A hydrophobic hollow with a polar rim asks two things of a binder: to cover nonpolar surface, and to replace the water it strips from the surrounding charges and backbone groups. The FKBP-type PPIase domain of trigger factor from Psychromonas ingrahamii presents such a site, and the binder here is a nanobody. Every complex described is a predicted structure, and every effect on binding is computed from its interface rather than measured.

Target sequence: DDQVTLDFEGSIDGEVFEGGKAEGFDIVLGSGKMIPGFEAGIVGHAAGSEFTIDVNFPEDYHAEQLKGKAVQFAIKLTKVEEQILP

Starting nanobody: QVQLVESGGGMVQPGGSLRLSCAASGFTFKNYYDSWVRRAPGKGPEWVSYIFSQDGSTLYADSVKGRFTISRDNAKNTLYLQMNSLKPEDTALYYCARGRELYLGEPYWGQGTQVTVSS

The predicted pose of the binder on its target:
């Protein structure tokens, strides 16, 4: 259950879309509450790395322009805070 | 406890203007979207506009482009919808909503504020 901070920029067929860019986005990995594939695509990357993941937005996603779309996210993983368990 | 409270609805003649407000409190997450959604009589919900907290970018439904403007005052944690050139078809119960970006599930909703456009 690591907390990560990342920047992302999403695109559809190479074109960036509104609301598709964020800096300093905080997530807790392993929640299961995010769009499918997003959390899994980040697992195993180190802080400071840059990589691309491909995800498919569900057909019932709230944003009409993203429903059922295949989106590529360019990610810069800036911080990883590991939870230390006893 | 999270809360969204809309205000600013009312009756207005065609061509008039209204400004809706949505006061947010109790939210702890930083990466969110705010939205206005309306439900006209006998119709299902129709999204109207989005504003994203991180980059301030906005989206509008085609039916309101050029007439409505979404904005935020971060210091007051308040979302606004400026509605100009109102038409009878804009009559609806207007809700604000706040959800986490890239997360699944329902956003948090306000109680709604009624907008009625008629002569």
């Amino acid at each position: 259950d690591d907390q990560v901070t990342l920047d992302f920029e999403g695109s559809i067929d190479g074109e960036v879309f509104e609301g598709g860019k964020a800096e300093g986005f905080d997530i807790v990995l392993g929640s299961g509450k995010m769009i499918p594939g997003f959390e899994a695509g980040i697992v195993g990357h180190a802080a400071g790395s840059e990589f691309t993941i491909d995800v498919n937005f569900p057909e019932d996603y709230h944003a009409e322009q993203l429903k059922g779309k295949a989106v590529q996210f360019a990610i810069k993983l800036t911080k990883v805070e590991e939870q230390i368990l006893p | 406890q999270v809360q969204l409270v809309e205000s600013g609805g009312g009756m207005v003649q065609p061509g008039g203007s209204l400004r809706l407000s949505c006061a947010a409190s109790g939210f702890t997450f930083k990466n969110y979207y705010d939205s206005w959604v309306r439900r006209a009589p006998g119709k299902g919900p129709e999204w109207v506009s989005y504003i994203f907290s991180q980059d301030g970018s906005t989206l509008y439904a085609d039916s309101v482009k050029g007439r409505f403007t979404i904005s935020r005052d971060n210091a007051k944690n308040t979302l606004y919808l400026q509605m100009n050139s109102l038409k009878p078809e804009d009559t609806a119960l207007y809700y604000c909503a706040r959800g986490r970006e890239l997360y699944l599930g329902e956003p948090y909703w306000g109680q709604g504020t009624q907008v009625t456009v008629s002569s």

Residues are numbered sequentially along each chain, without an antibody numbering scheme. At the start, the nanobody's CDR3 places L102 in the hollow, among target F8, F25, M34, F38, F57 and F73. CDR2 lies against the target loops carrying E18, G19, H62 and A63, while K30 in CDR1 forms a salt bridge with target D26. Each candidate is built on the running best and compared with it, and all substitutions are in the nanobody.

The first candidate changes L to Y at position 102, and predicted affinity falls sharply. Besides occupying the hollow, the leucine hydrogen-bonds through its backbone to target Y61 and the backbone of I35. The tyrosine variant cannot be placed with confidence, so its contacts are unknown. One plausible cost is burying a hydroxyl among nonpolar side chains.

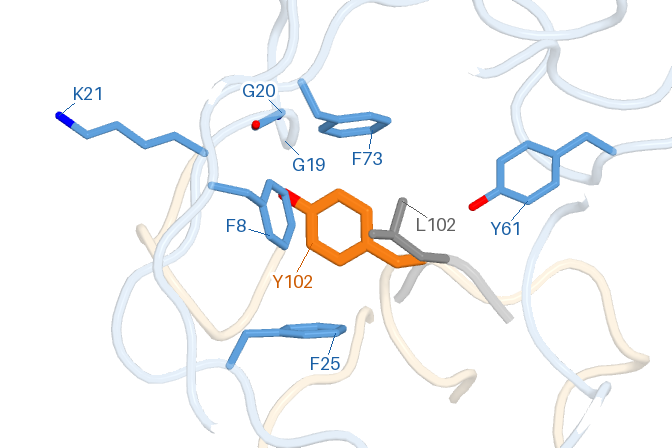
L to Y at position 102, laid onto the earlier pose near target F8, F25, Y61 and F73, with the old side chain gray, the new one orange and target residues blue. Here and below, any dashes link polar atoms that lie close in one sampled model; a bond that most other predictions lack is treated as absent in the text.

Changing L to A at position 104 is predicted to weaken binding. This CDR3 leucine rests on target M34, I35 and P58 and makes a backbone-to-backbone hydrogen bond with K33. No reliable pose emerges with alanine, whose methyl group is probably too short to cover the same nonpolar patch.

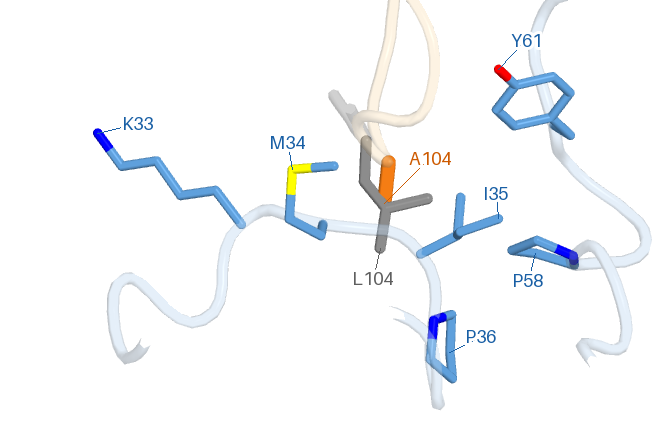
L to A at position 104, beside target K33, M34, I35 and P58.

With Q to R at position 54, the candidate is inferior by the score. The CDR2 glutamine lies against target A22, whereas the arginine variant has no dependable placement. A longer, charged side chain may be hard to accommodate so close to the target's backbone.

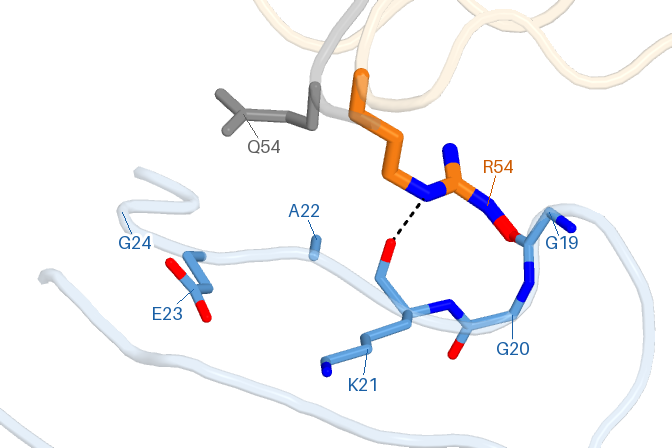
Q to R at position 54, near target G19, K21 and A22.

Substituting F to Y at position 29 leaves predicted affinity essentially unchanged. Neither ring at this CDR1 position makes steady contact with the target. Elsewhere, binder Y33 gains a hydrogen bond to target H62 while binder Y50 stops packing against it. The substitution is not kept.

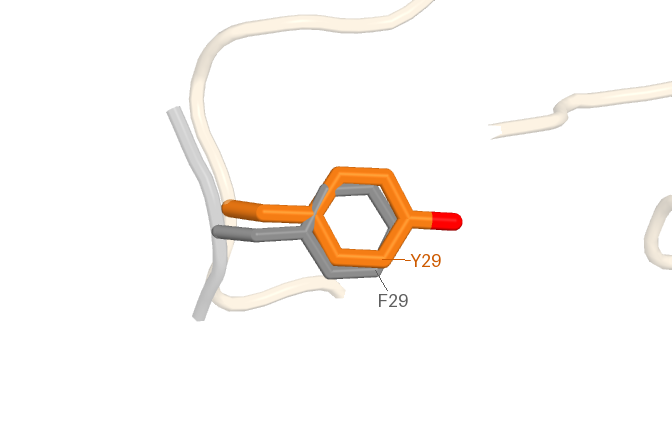
F to Y at position 29, with no target residue close enough to draw.

The next candidate combines F to L at position 52 with L to F at position 104, and is predicted to weaken binding greatly. In the running best, binder F52 covers target G19, and binder L104 sits on the patch beside the hollow. The variant's pose is uncertain. Both substitutions preserve hydrophobicity, which suggests that shape matters at one or both positions.

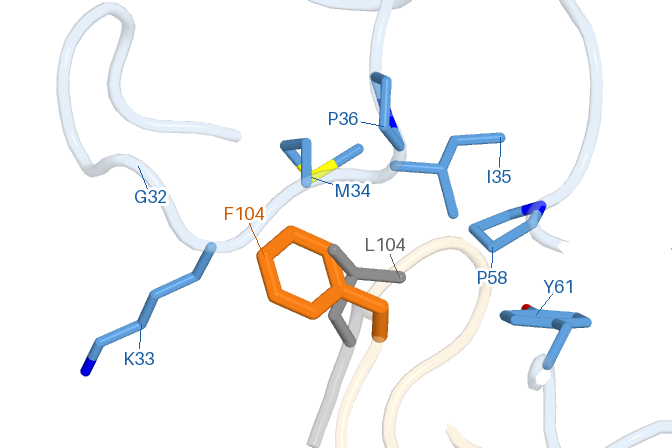
L to F at position 104, near target M34, I35 and P58.

Predicted affinity falls when L to S at position 59 accompanies L to V at position 102. The original leucines touch target E18 and the hollow's lining, respectively, and the new complex is too uncertain to assign contacts. Valine may not reach deeply enough, but its effect cannot be separated from that of the serine.

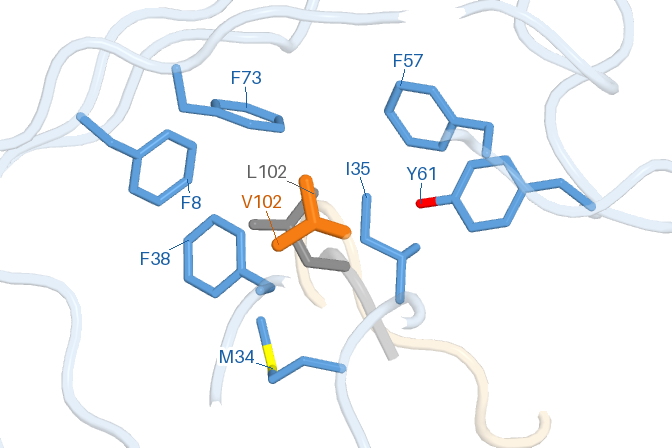
L to V at position 102, among target F8, M34, F38, F57 and F73.

Changing Y to H at position 50 is predicted to strengthen binding. Both rings lie against target H62 and A63, but the tyrosine hydrogen-bonds to the backbone of H62 and the histidine to its side chain. Further along CDR2, Q54 and D55 gain contact with target G19, including a hydrogen bond from Q54 to its backbone. The benefit may therefore come from how the whole loop settles. This candidate becomes the running best.

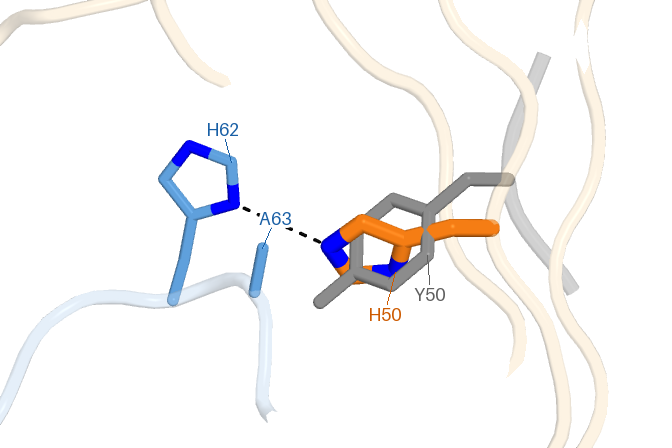
Y to H at position 50, beside target H62 and A63.

A candidate with K to N at position 30 and Y to Q at position 33 is far inferior by the score. Binder K30 pairs with target D26, and binder Y33 leans on target H62. The variant yields no trustworthy pose. Neutral amides supply neither the charge nor the aromatic face, and either loss could matter.

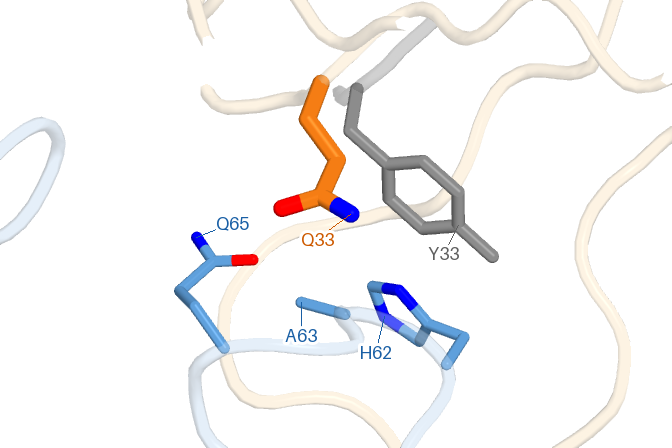
Y to Q at position 33, near target H62, A63 and Q65.

Pairing F to M at position 52 with L to E at position 104 lowers predicted affinity. The phenylalanine now touches target E18 and G19, of which methionine retains only G19. Glutamate keeps the backbone hydrogen bond to target K33 but gives up the leucine's packing on M34, I35 and P58, as might be expected of a carboxylate on a nonpolar surface. Some contacts form elsewhere, but binder K30 loses its salt bridge, and binder H50 and Q54 lose hydrogen bonds.

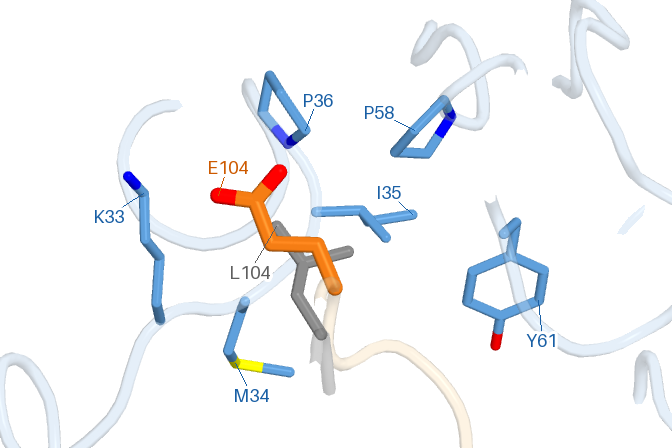
L to E at position 104, beside target K33, M34, I35 and P58.

When F to M at position 52 comes instead with L to V at position 59, predicted affinity falls steeply. Binder F52 and L59 together cover target E18, G19 and Q65, and their replacements give no well-defined complex. A flat ring and a longer branched chain may cover this rim more fully, although neither substitution is tested alone.

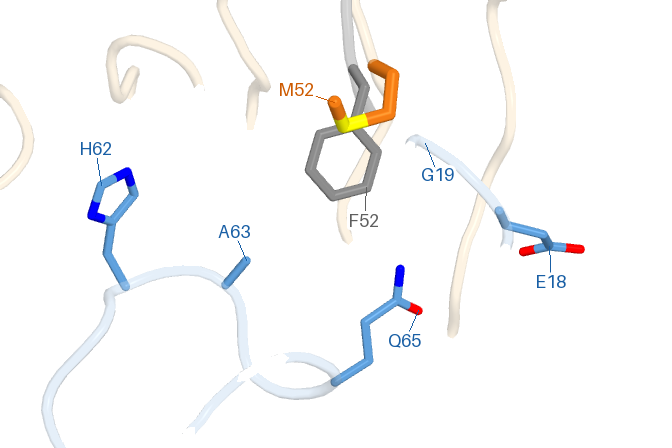
F to M at position 52, near target E18, G19 and Q65.

Together, Y to A at position 33 and F to Q at position 52 are predicted to weaken binding severely. The original rings meet separate target loops, one at H62 and the other at E18 and G19. Without them the nanobody cannot be positioned reliably, perhaps because both parts of the rim lose support at once.

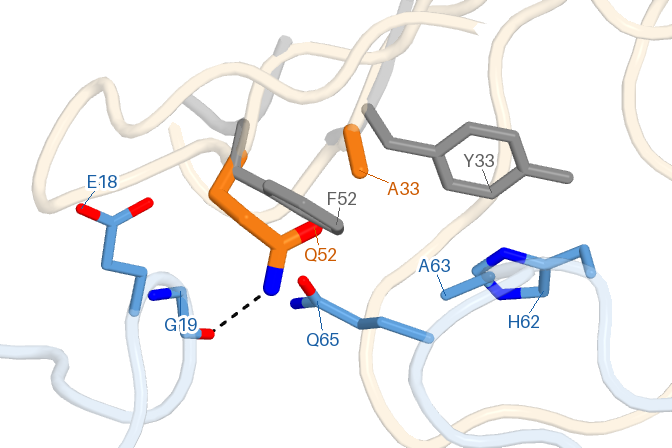
Y to A at position 33 and F to Q at position 52, with target E18, G19 and H62.

With Q to S at position 54 and G to D at position 105, predicted affinity rises. Serine stays against target A22 and hydrogen-bonds to the backbone of K21, where glutamine used that of G19. Aspartate packs against target K33, where glycine had no steady contact; the opposite charges may help, although no salt bridge appears. The framework also engages, with binder W47 touching target E64 and Q65 and the backbone of binder Y60 bonding to Q65. A hydrogen bond from binder E101 to target Y61 is lost. Both substitutions enter the running best, their individual shares unknown.

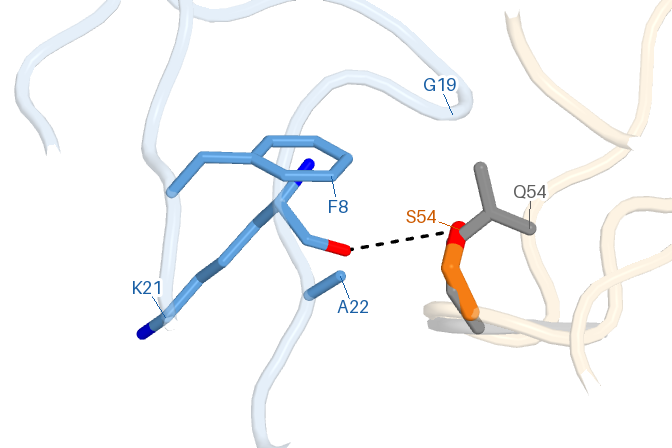
Q to S at position 54, beside target G19, K21 and A22.

The substitution E to S at position 101 makes the design far inferior by the score. Glutamate lies against target F25, whereas serine only grazes F25 and Y61. Despite some new contacts elsewhere, binder N31 and H50 lose hydrogen bonds to the backbones of target D26 and H62, respectively. The penalty may reflect this wider rearrangement more than the local loss.

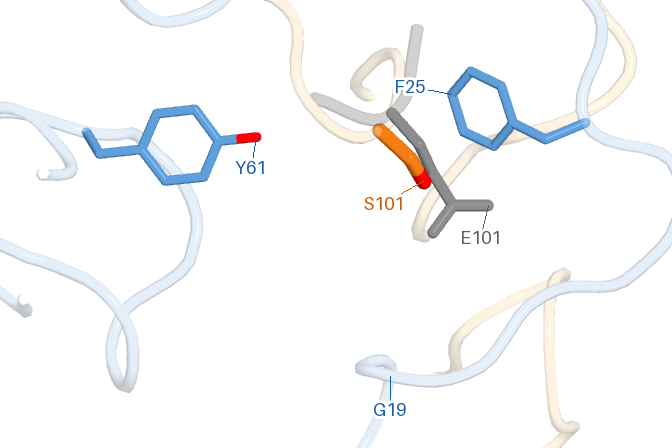
E to S at position 101, near target G19, F25 and Y61.

For S to R at position 57, predicted affinity falls. Both residues touch target E18, and arginine adds a salt bridge to it, but the serine's hydrogen bond to the backbone of target G19 disappears. An exposed ion pair competes with water and may be worth less than the short-range bond it replaces.

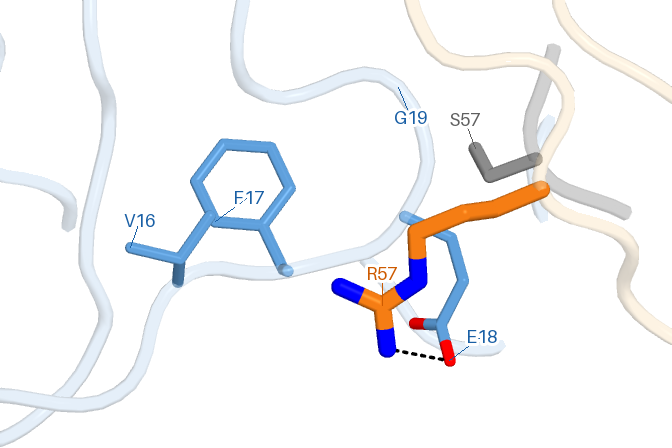
S to R at position 57, beside target F17, E18 and G19.

Combining H to Y at position 50 with L to F at position 102 gives a candidate superior by the score. Phenylalanine keeps the leucine's contacts with target F8, F25 and F57 and its backbone bond to I35. It exchanges packing on target M34 and F38 for F17, I35 and F73, and loses the bond to Y61. An aromatic ring plausibly suits this phenylalanine-rich lining. The restored Y50 hydrogen-bonds to target H62 and the backbones of H62 and A63, and binder Y33 also bonds to H62. Since histidine was earlier preferred at position 50, F102 is the likelier source of the gain, though no candidate isolates it. Both substitutions are carried forward.

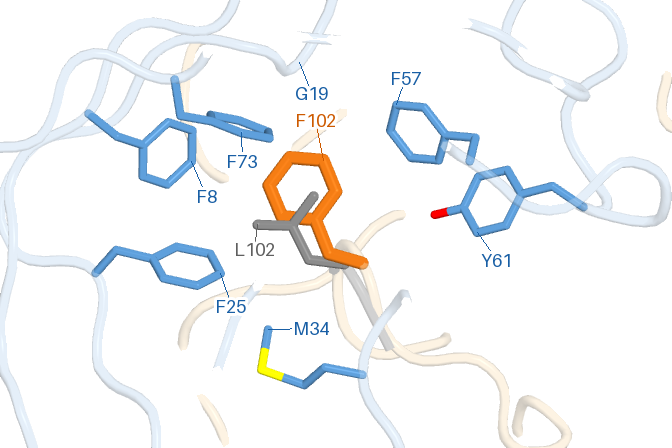
L to F at position 102, among target F8, F25, F57 and F73.

Predicted affinity drops heavily with F to T at position 102 and L to K at position 104. The original residues fill the hollow and cover target M34, I35, P58 and Y61. No convincing pose is found for the variant, probably because a small polar residue and a charged one match these nonpolar surfaces poorly.

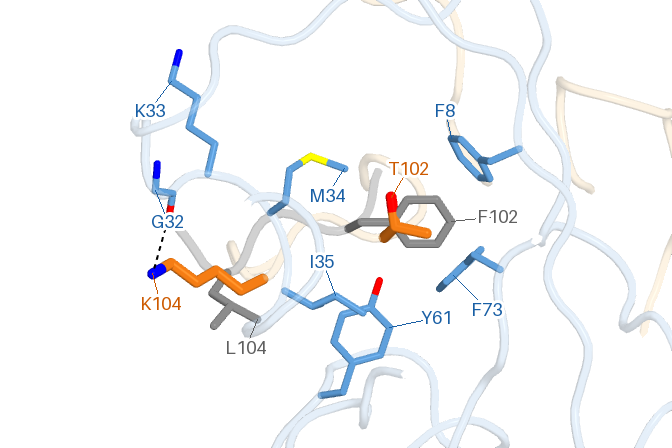
F to T at position 102 and L to K at position 104, with target F8, M34, I35 and Y61.

A candidate bearing F to Y at position 102 and D to K at position 105 is predicted to bind much more weakly. Tyrosine remains in the hollow and hydrogen-bonds to the backbone of target G19, but loses packing on F17 and I35. The new bond may not repay the cost of dehydrating the hydroxyl. Lysine, unlike aspartate, scarcely reaches target K33, consistent with repulsion between like charges. Either change could dominate.

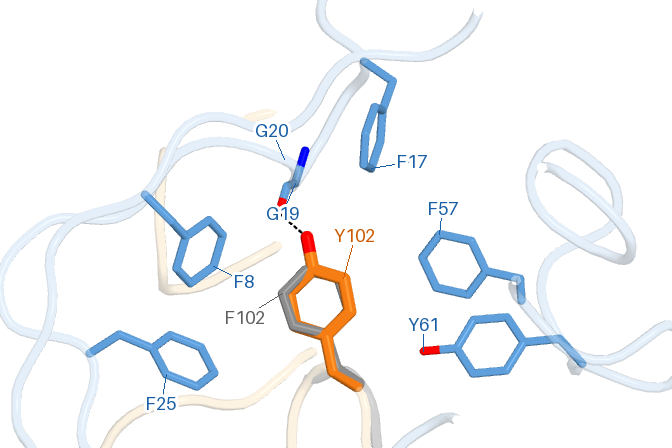
F to Y at position 102, near target F8, F17, G19 and F25.

Applied to the present running best, E to S at position 101 leaves predicted affinity about level. Packing on target F25 again dwindles, with serine merely brushing F25 and M34, and binder S54 moves its hydrogen bond from the backbone of target G19 to that of K21. The local contacts do not explain why this substitution was so costly before, but the background now carries Y50 and F102. E101 is retained.

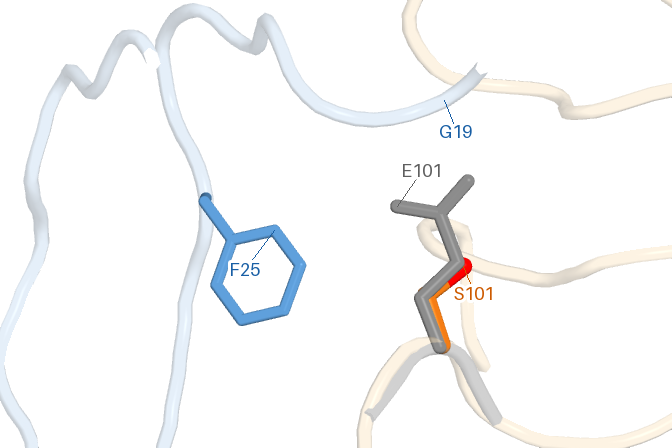
E to S at position 101, beside target G19 and F25.

The overall best design differs from the start by Q to S at position 54, L to F at position 102 and G to D at position 105, with position 50 back at tyrosine. It is far superior to the start by the score, and its interface is predicted with moderate confidence.

Final nanobody: QVQLVESGGGMVQPGGSLRLSCAASGFTFKNYYDSWVRRAPGKGPEWVSYIFSSDGSTLYADSVKGRFTISRDNAKNTLYLQMNSLKPEDTALYYCARGREFYLDEPYWGQGTQVTVSS

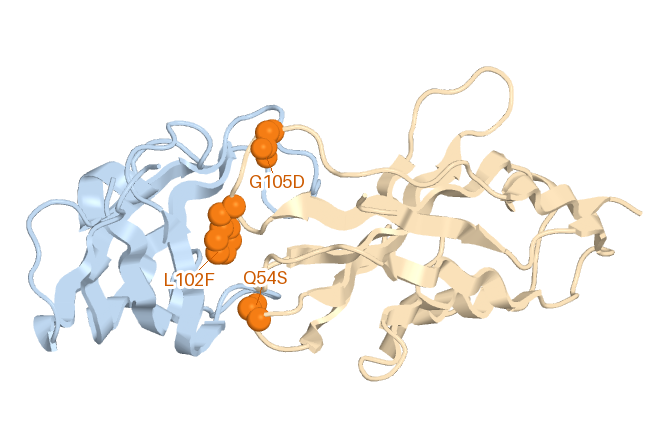
The whole final complex, with the target pale blue, the nanobody pale orange and the side chains that differ from the start as orange spheres.

Against this target, the predictions favor a nonpolar anchor in CDR3: phenylalanine at position 102 in the aromatic hollow and leucine at 104 on the adjacent patch, with their backbones bonded to target I35 and K33. On the rim, they favor keeping binder Y33 and either tyrosine or histidine at 50 against target H62, and binder F52 and L59 over target E18 and G19. Small hydrogen-bonding residues at 54 and 57 suit the nearby target backbone. The best design also sets binder K30 and D105 opposite the complementary charges of target D26 and K33, and glutamate is the safer choice at 101, although its value depends on context.

The predictions disfavor tyrosine at 102, alanine at 104 and arginine at 54 or 57. On the less direct evidence of paired substitutions, they also argue against small side chains at 102, charged or aromatic ones at 104, lysine at 105, and removing the rings at 33 and 52.